# Designing a minibinder for an Asp23 family protein

The surface that the binder covers takes in part of a helix, a stretch of β-strand and several loops, including the tail of the chain. It belongs to an Asp23 family protein from Pseudonocardia, annotated with a cell envelope-related function.

Target sequence: MNDIDVTDMNDTDIPVPPESGSCADTTHQAAAAVAAAVRACPLVAGLHPGDRDHTRTDHPDRDPVLGVRLDAGTVVVGVVGYHPTRVEDLARAVRRAVRGLHPDADVTVCVEDMLPTGPEPQ

Starting minibinder, 70 residues: NFLSKEKFKEYLKKNFDEEDAKFILKRYERFSDNFDGLPLIDIYKDPGNNFYLKLRSKDDDEFILYLKRR

Computed backbone of the complex, before any changes:
Amino acid sequence: MNDIDVTDMNDTDIPVPPESGSCADTTHQAAAAVAAAVRACPLVAGLHPGDRDHTRTDHPDRDPVLGVRLDAGTVVVGVVGYHPTRVEDLARAVRRAVRGLHPDADVTVCVEDMLPTGPEPQ
Amino acid sequence: NFLSKEKFKEYLKKNFDEEDAKFILKRYERFSDNFDGLPLIDIYKDPGNNFYLKLRSKDDDEFILYLKRR
């Protein structure tokens, strides 16, 4: 099914700022979509920007997308999982979620931490 | 190529002191099935004395595991 009206090409009396805004908006929107898909994974406790805060997508006017960075065909995702999940199962789930949006993307999954599984006592 | 447990121990002995080598080995075994065919690509130490392990999955995908002392 094709999207007919992907952009609002309507009235554009809004002055364009001298800075490049459209590229940053597109990149931020793509990163936000990736973040949402990754958060939907049951194995994912949350997104994590890394201890050096490098795994993120900034925007001049919007909150940064933490835990997702887009580098020219590569998607870097930092995540926190739950014990006792196997680390490679977590990484696979995250990669699958990203590939659902970007089937040809080169995905790097960084497992930054593992939390205890919830309170289920048995 | 898959890193055997013995080759991993030898690599750790060559590249890290005894305390760090024991920490890396013990923490890795806690977060993954022992060196069950997962190739280790690289290890590097951050300024906080934690370690990043770059691993390759059985599906030939790379991922990074952070070993934090806390």
């Amino acid at each position: 099914m094709n999207d007919i009206d992907v952009t609002d090409m309507n009235d554009t009396d809004i002055p364009v700022p001298p800075e490049s805004g459209s590229c940053a908006d597109t990149t931020h929107q793509a990163a936000a979509a990736v973040a949402a898909a990754v958060r939907a994974c049951p194995l994912v406790a949350g997104l994590h920007p890394g201890d050096r805060d490098h795994t993120r997508t900034d925007h001049p006017d919007r909150d940064p997308v933490l835990g997702v960075r887009l580098d020219a065909g590569t998607v870097v995702v930092g995540v926190v999982g739950y014990h006792p999940t196997r680390v490679e199962d977590l990484a696979r789930a995250v990669r699958r979620a990203v590939r659902g949006l970007h089937p040809d993307a080169d995905v790097t999954v960084c497992v930054e931490d593992m939390l205890p599984t919830g309170p289920e006592p048995q | 190529n898959f890193l055997s447990k013995e080759k991993f121990k030898e690599y750790l002995k060559k590249n890290f002191d005894e305390e760090d080598a024991k920490f890396i080995l013990k923490r890795y075994e806690r977060f993954s099935d022992n060196f069950d065919g997962l190739p280790l690509i690289d290890i590097y130490k951050d300024p906080g004395n934690n370690f990043y392990l770059k691993l390759r999955s059985k599906d030939d995908d790379e991922f990074i595991l952070y070993l934090k002392r806390r």

All structures and outcomes here are computed rather than measured, so they are likely but unverified. Each trial applies one or more mutations to the parent, meaning the best binder so far, and is compared with it.

## The binder's third strand and the loops

Trial 1. The starting design has no reliable pose on the target, so its contacts are unknown. What does D61G/E62K/Y66F, in its third strand, do to binding?

Prediction: It impairs modelled binding. The variant cannot be placed reliably either, so contacts offer no explanation.

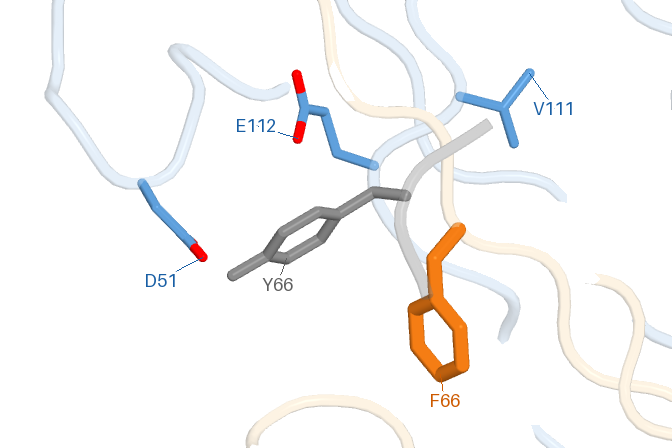
Y66F near target Asp51, Val111 and Glu112, with the old side chain gray, the new one orange and target residues blue, as in all close-ups. Dashes in these pictures mark polar contacts in a single prediction; the text follows the consensus of the predictions, so the two can differ.

Trial 2. What does D61Q, which replaces an acid in the same strand with a neutral amide, do to the interaction?

Prediction: Nothing notable; the computed interaction stays about the same. The pose remains uncertain, and the mutation is not kept.

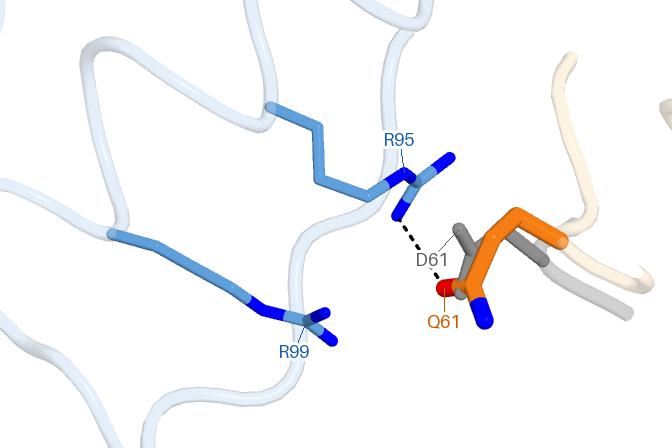
D61Q beside target Arg95 and Arg99.

Trial 3. True or false: E62R/F63K, which puts two positive charges in the third strand, would boost predicted affinity?

Prediction: False; predicted affinity goes down. There is no dependable pose to interpret, and neither mutation can be blamed individually.

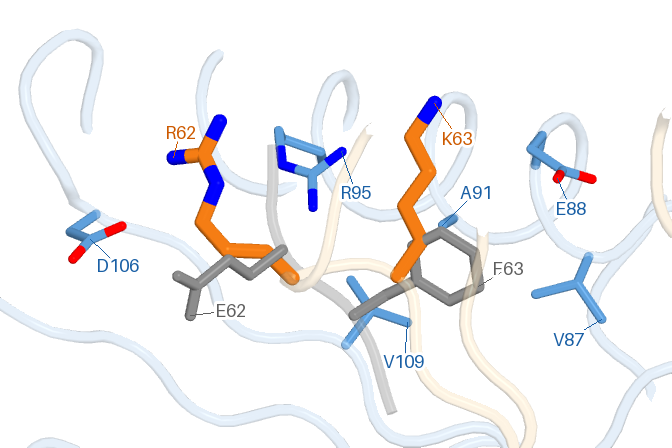
E62R/F63K with target Val87, Glu88, Ala91, Arg95 and Val109.

Trial 4. Should I expect D33Y, which swaps a small acid in a binder loop for an aromatic ring, to leave binding intact or change it?

Prediction: Expect a change for the worse. Lost charge or added bulk might matter, but the placement is too uncertain to tell.

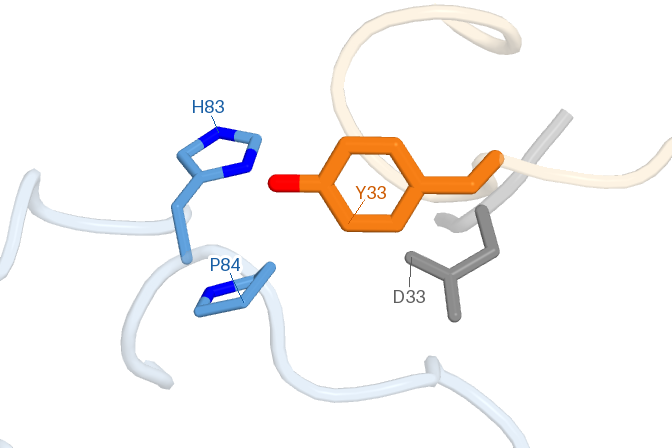
D33Y near target His83 and Pro84, with the old binder laid onto the new pose.

Trial 5. What does K58E/E62S, which reverses a loop charge and removes a strand charge, do to binding?

Prediction: It is predicted to impair binding. Again, no trustworthy pose shows why.

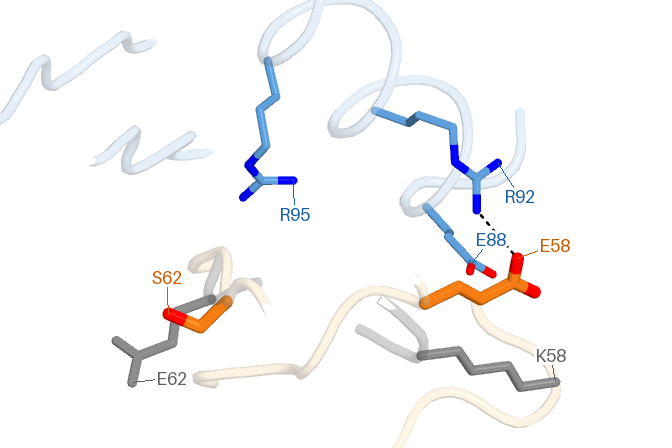
K58E/E62S with target Glu88, Arg92 and Arg95.

Trial 6. What does K58N, which makes that loop position neutral, do to the interaction?

Prediction: It loosens the modelled interaction, with the pose still unresolved. The starting design remains the parent.

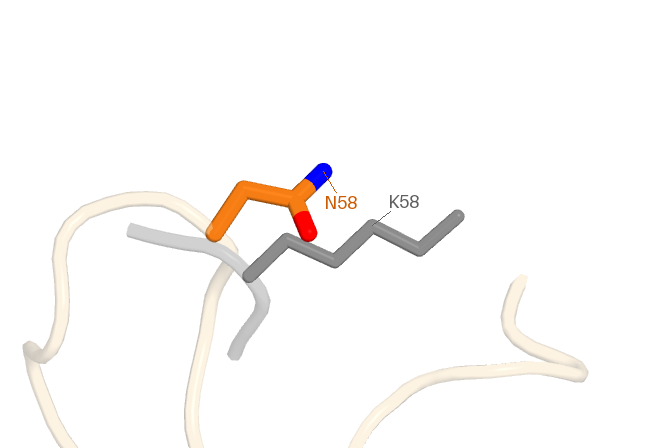
K58N, with no target residue close enough to be drawn.

Trial 7. True or false: D61E/K68R, which changes two third-strand side chains but preserves their charges, would boost predicted affinity?

Prediction: True, predicted affinity rises sharply, and this becomes the parent. A defined pose now appears. Binder Glu61 lies against target Arg95 and forms salt bridges with it and Arg99. Binder Arg68 forms salt bridges with target Asp51 and Asp113 and hydrogen-bonds to the backbone of target Glu112.

Glutamate reaches farther than aspartate, and arginine can engage more partners than lysine. The pair may thus fasten both ends of the strand to oppositely charged patches, though their separate contributions are unknown.

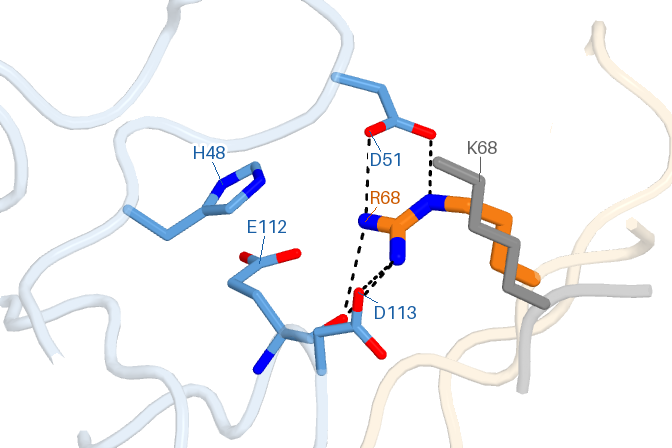
K68R among target His48, Asp51, Glu112 and Asp113.

## The binder's second helix

Trial 8. Binder Phe31 rests against target His83, Val87 and Met114. Should I expect F31Y to leave binding intact or change it?

Prediction: Expect a change for the better, and the mutation is carried forward. Binder Tyr31 keeps an aromatic ring and adds a hydroxyl, but here it touches only target Met114. The contacts do not explain the gain.

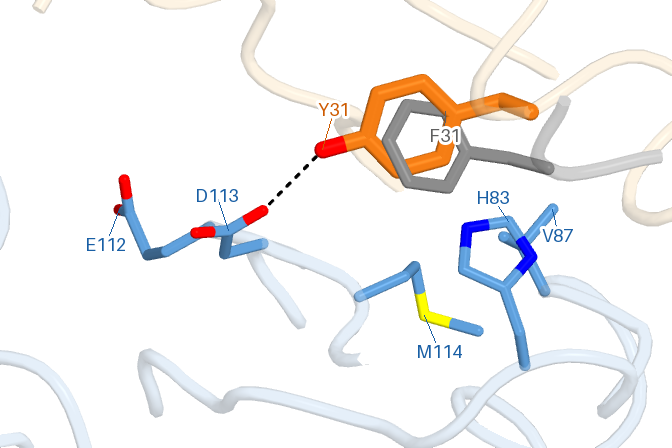
F31Y with target His83, Val87 and Met114.

Trial 9. Binder Arg30 meets the target only through a hydrogen bond from its backbone to target His83. What does R30Y do to binding?

Prediction: It enhances computed binding and joins the parent. Binder Tyr30 retains that bond, lies against target His83, Thr117, Gly118 and Pro119, and hydrogen-bonds to the backbone of target Pro116. The ring probably gives the target's tail a broad surface to settle on.

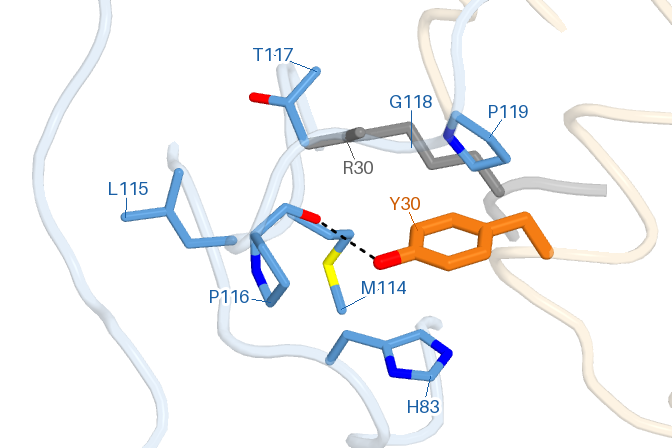
R30Y beside target His83, Pro116, Thr117, Gly118 and Pro119.

Trial 10. Binder Phe23 touches target Pro121, while binder Tyr30 makes the contacts just described. What does F23A/Y30A do to the interaction?

Prediction: It loosens the predicted interaction. Neither alanine keeps a lasting contact, and the pose shifts, with binder Asp33 and Asn34 gaining hydrogen bonds to target Thr85, Arg86 and Val87 between them. These apparently fail to compensate for losing both rings along the tail.

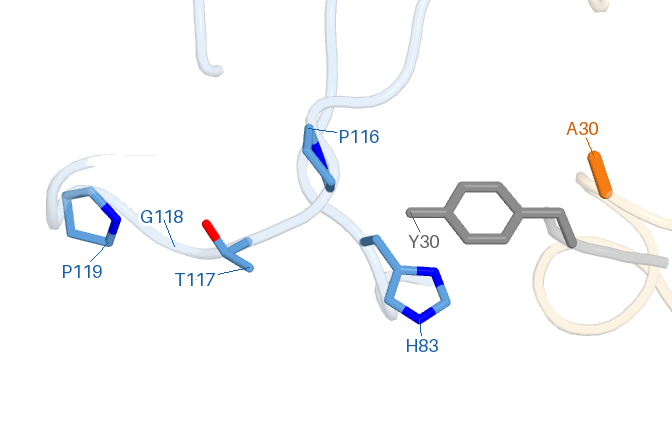
Y30A with target His83 and Pro116 through Pro119.

## The strand pairing and its surroundings

Trial 11. Binder Ile64 pairs its backbone with target Val109 and Val111 and touches target Cys110. True or false: I64E would boost predicted affinity?

Prediction: False; predicted affinity stays about level, and the parent is unchanged. Binder Glu64 makes the same contacts. Elsewhere, binder Tyr52 picks up target His54 and Glu112, while binder Arg68 loses a salt bridge to that glutamate. The position probably tolerates the swap because its hydrogen bonds come from the backbone.

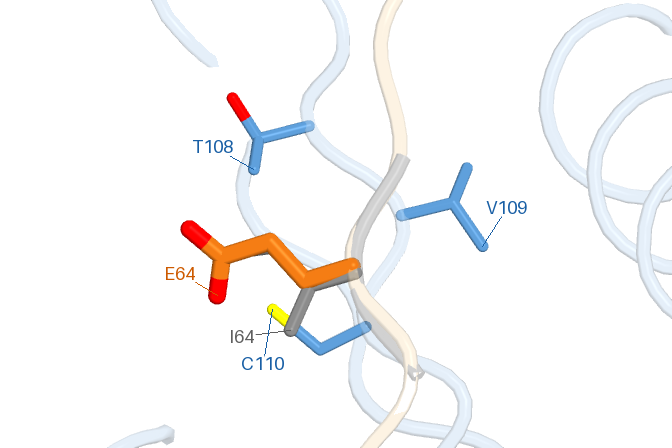
I64E alongside target Thr108, Val109 and Cys110.

Trial 12. Binder Leu38 touches target Glu88. Binder Tyr66 lies against target Asp51 and Glu112, hydrogen-bonds to the former, and pairs its backbone with target Val111. Should I expect L38I/Y66F to leave binding intact or change it?

Prediction: Modelled binding improves, and both mutations are kept. Binder Ile38 has no persistent contact, and Phe66 loses only the hydrogen bond to target Asp51. Binder Arg27 gains contacts with target Glu120 and Pro121, and binder Lys58 no longer sits near the like charge of target Arg86. These indirect changes may outweigh a lost salt bridge between binder Arg68 and target Glu112. Y66F was also in the unfavorable combination of trial 1, so its own effect is unclear.

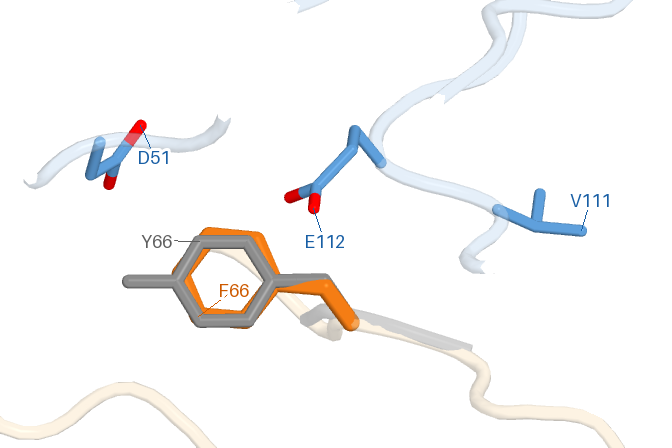
Y66F with target Asp51, Val111 and Glu112.

Trial 13. Binder Asp33 grazes target Arg86, binder Ser57 has no stable partner, and binder Phe66 contacts target Asp51, Val111 and Glu112. What does D33E/S57D/F66I do to binding?

Prediction: It enhances predicted binding, giving a new parent. Binder Glu33 settles against target Arg86, while binder Asp57 touches target Arg92 and forms a salt bridge with Arg95, which loses its bridge to binder Glu61. Binder Ile66 keeps the contacts with target Val111 and Glu112. Nearby, binder Asn50 hydrogen-bonds to target Asp51, and binder Arg68 regains its bridge to target Glu112. The acids plausibly suit the target's arginine-rich face, but this trial cannot divide the credit.

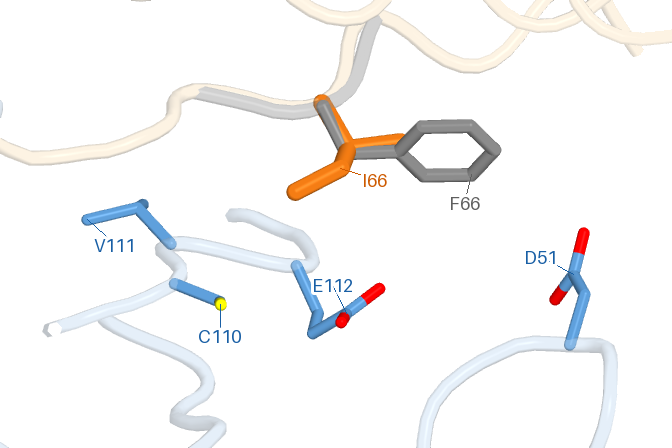
F66I near target Asp51, Cys110, Val111 and Glu112.

## The hydrophobic patch and the binder's loops

Trial 14. Binder Tyr31 lies against target Val87 and Met114, sharing a backbone hydrogen bond with the valine. Binder Phe63 covers target Val87, Glu88, Ala91 and Val109. What does Y31R/F63W do to the interaction?

Prediction: It loosens the computed interaction. Both positions keep their contacts, binder Arg31 adds a salt bridge to target Glu120, and binder Trp63 reaches target Val111. However, binder Asp57 and Asp59 lose contacts with target Arg92. Extra charge or bulk at this largely nonpolar patch may disturb the neighboring fit; new contacts need not mean a better design.

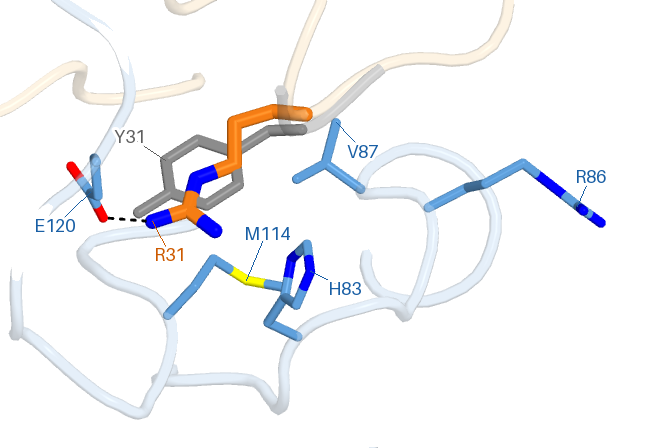
Y31R with target Val87, Met114 and Glu120.

Trial 15. Binder Gly48 and Asn49, leading into the second strand, have no lasting target contacts. True or false: G48K/N49G would boost predicted affinity?

Prediction: False; predicted affinity falls. Binder Lys48 only brushes target Asp51, and binder Gly49 finds no partner. Binder Phe23 and Arg27 lose contacts with the target's tail. Glycine permits unusual backbone angles, so moving it may reshape the loop and alter how the binder sits.

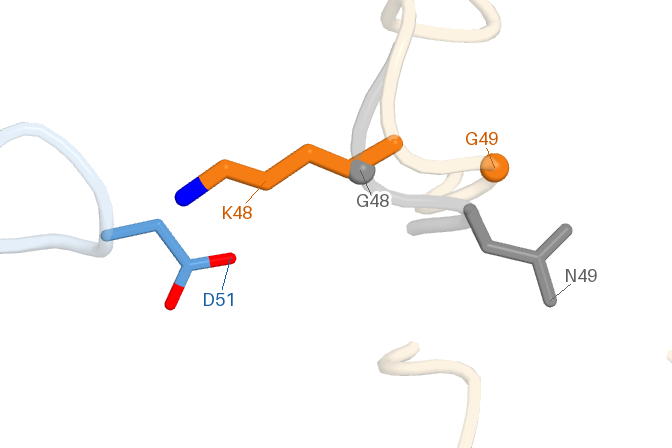
G48K/N49G near target Asp51.

Trial 16. Binder Asn34 hydrogen-bonds to target Glu88, while binder Tyr44 and Tyr52 make no consistent target contact. Should I expect N34D/Y44K/Y52E to leave binding intact or change it?

Prediction: Expect it to worsen. Binder Asp34 loses the hydrogen bond and only skims target Arg86, while binder Lys44 and Glu52 gain no partners. Some contacts with the target's tail also disappear. Aspartate lacks the amide that lets asparagine donate a bond to glutamate, which may contribute, though replacing the tyrosines could also unsettle the binder's sheet.

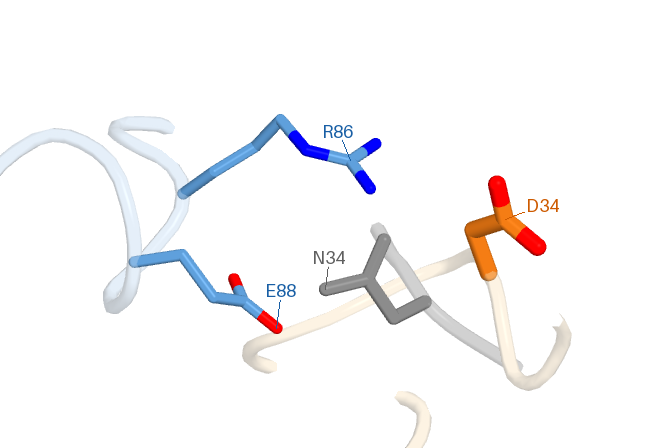
N34D beside target Arg86 and Glu88.

Trial 17. Binder Glu33 lies against target Arg86. What does E33N do to binding?

Prediction: It greatly impairs modelled binding. Binder Asn33 holds no regular contact, and binder Arg27, Tyr31 and Arg68 lose packing against target Glu120, Val87 and Asp113, respectively. This single mutation isolates the glutamate's importance in this parent. Its length and negative charge probably suit the arginine and help steady the wider interface.

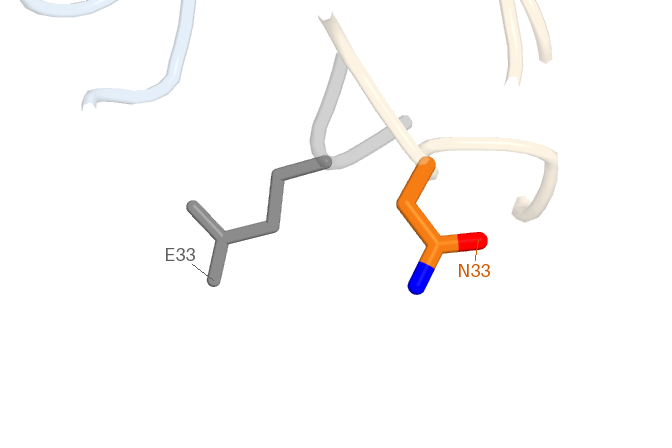
E33N, with the old binder laid onto the new pose and no target residue close enough to be drawn.

Trial 18. Binder Glu33 touches target Arg86, binder Asn34 hydrogen-bonds to target Glu88, and binder Asp59 forms a salt bridge with target Arg92. What does E33A/N34D/D59E do to the interaction?

Prediction: It is expected to loosen the interaction. Binder Ala33 loses its contact, binder Asp34 sits near the like charge of target Glu88, and binder Glu59 switches to target Arg96. Lost packing, including some along the tail, and repulsion probably outweigh gains such as a restored bridge from binder Glu61 to target Arg95.

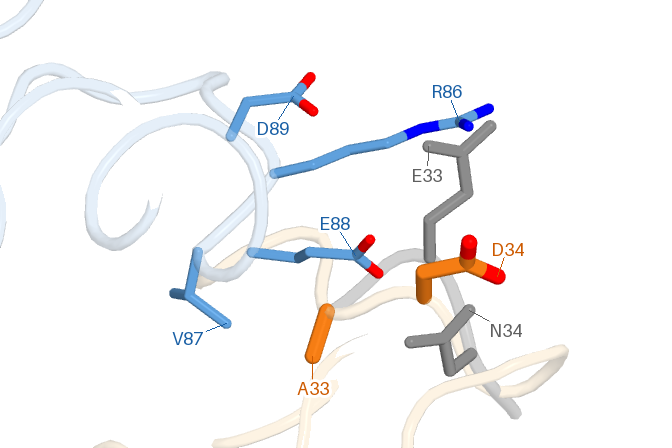
E33A/N34D with target Arg86, Val87, Glu88 and Asp89.

Trial 19. Binder Tyr31 and Phe63 both lie against target Val87, with binder Glu33 on target Arg86. True or false: Y31H/E33K/F63A would boost predicted affinity?

Prediction: False; predicted affinity drops steeply, and the parent stays. Binder His31 moves its backbone bond to target Thr85 and touches target Asp113 and Met114. Binder Lys33 lies against target Pro84 and Thr85, and binder Ala63 scarcely reaches target Ala91 and Val109. Uncovering the hydrophobic patch and reversing the charge that faced target Arg86 are both plausible causes.

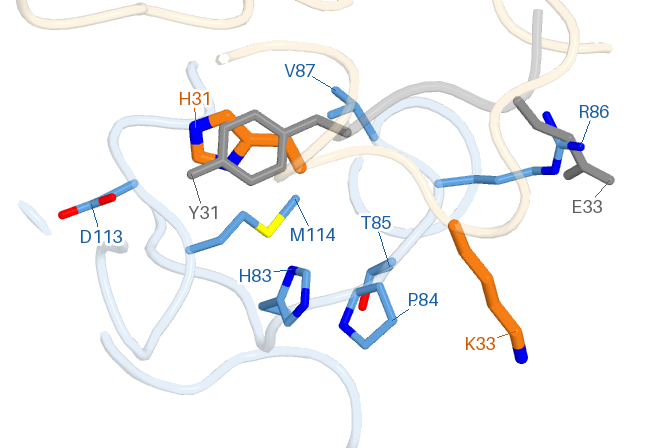
Y31H/E33K among target Pro84, Thr85, Arg86, Val87, Asp113 and Met114.

## The whole interface

The best design comes from trial 13 and carries R30Y/F31Y/D33E/L38I/S57D/D61E/Y66I/K68R. It is predicted to bind far better than the start, with a confidently modelled interface.

Final sequence: NFLSKEKFKEYLKKNFDEEDAKFILKRYEYYSENFDGIPLIDIYKDPGNNFYLKLRDKDDEEFILILRRR

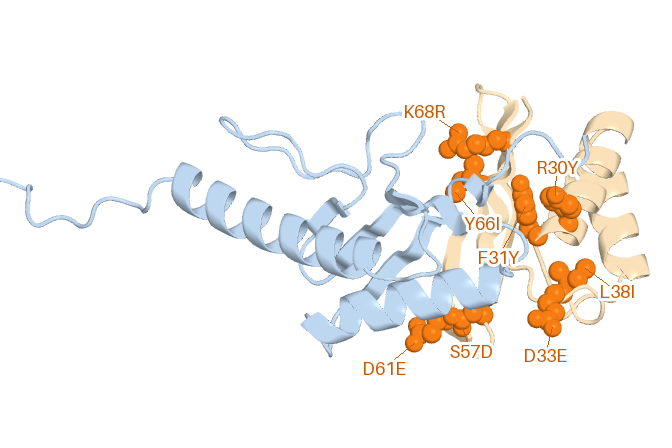
The final complex, with the target pale blue, the binder pale orange and side chains that differ from the start as orange spheres.

The predictions favor a binder strand that pairs with target Val109 and Val111 through the backbone at positions 64 and 66, where the side chains have some freedom. Complementary charges flank it. Binder Arg68 faces target Asp51, Glu112 and Asp113, while acids at binder positions 57, 59 and 61 meet target Arg95, Arg92 and Arg99.

Single mutations give the clearest support to binder Glu33 against target Arg86, binder Tyr30 against target His83 and the tail, and binder Tyr31 beside target Met114. With less direct evidence, the predictions also favor keeping binder Phe63 over target Val87, Ala91 and Val109, binder Phe23 along the tail, and a neutral hydrogen-bond donor at binder position 34 beside target Glu88.

They argue against a short neutral residue at binder position 33, and against combinations that put a positive charge at 31 or 33, place an acid at 34, cut the interface rings back to alanine, or move the glycine at 48.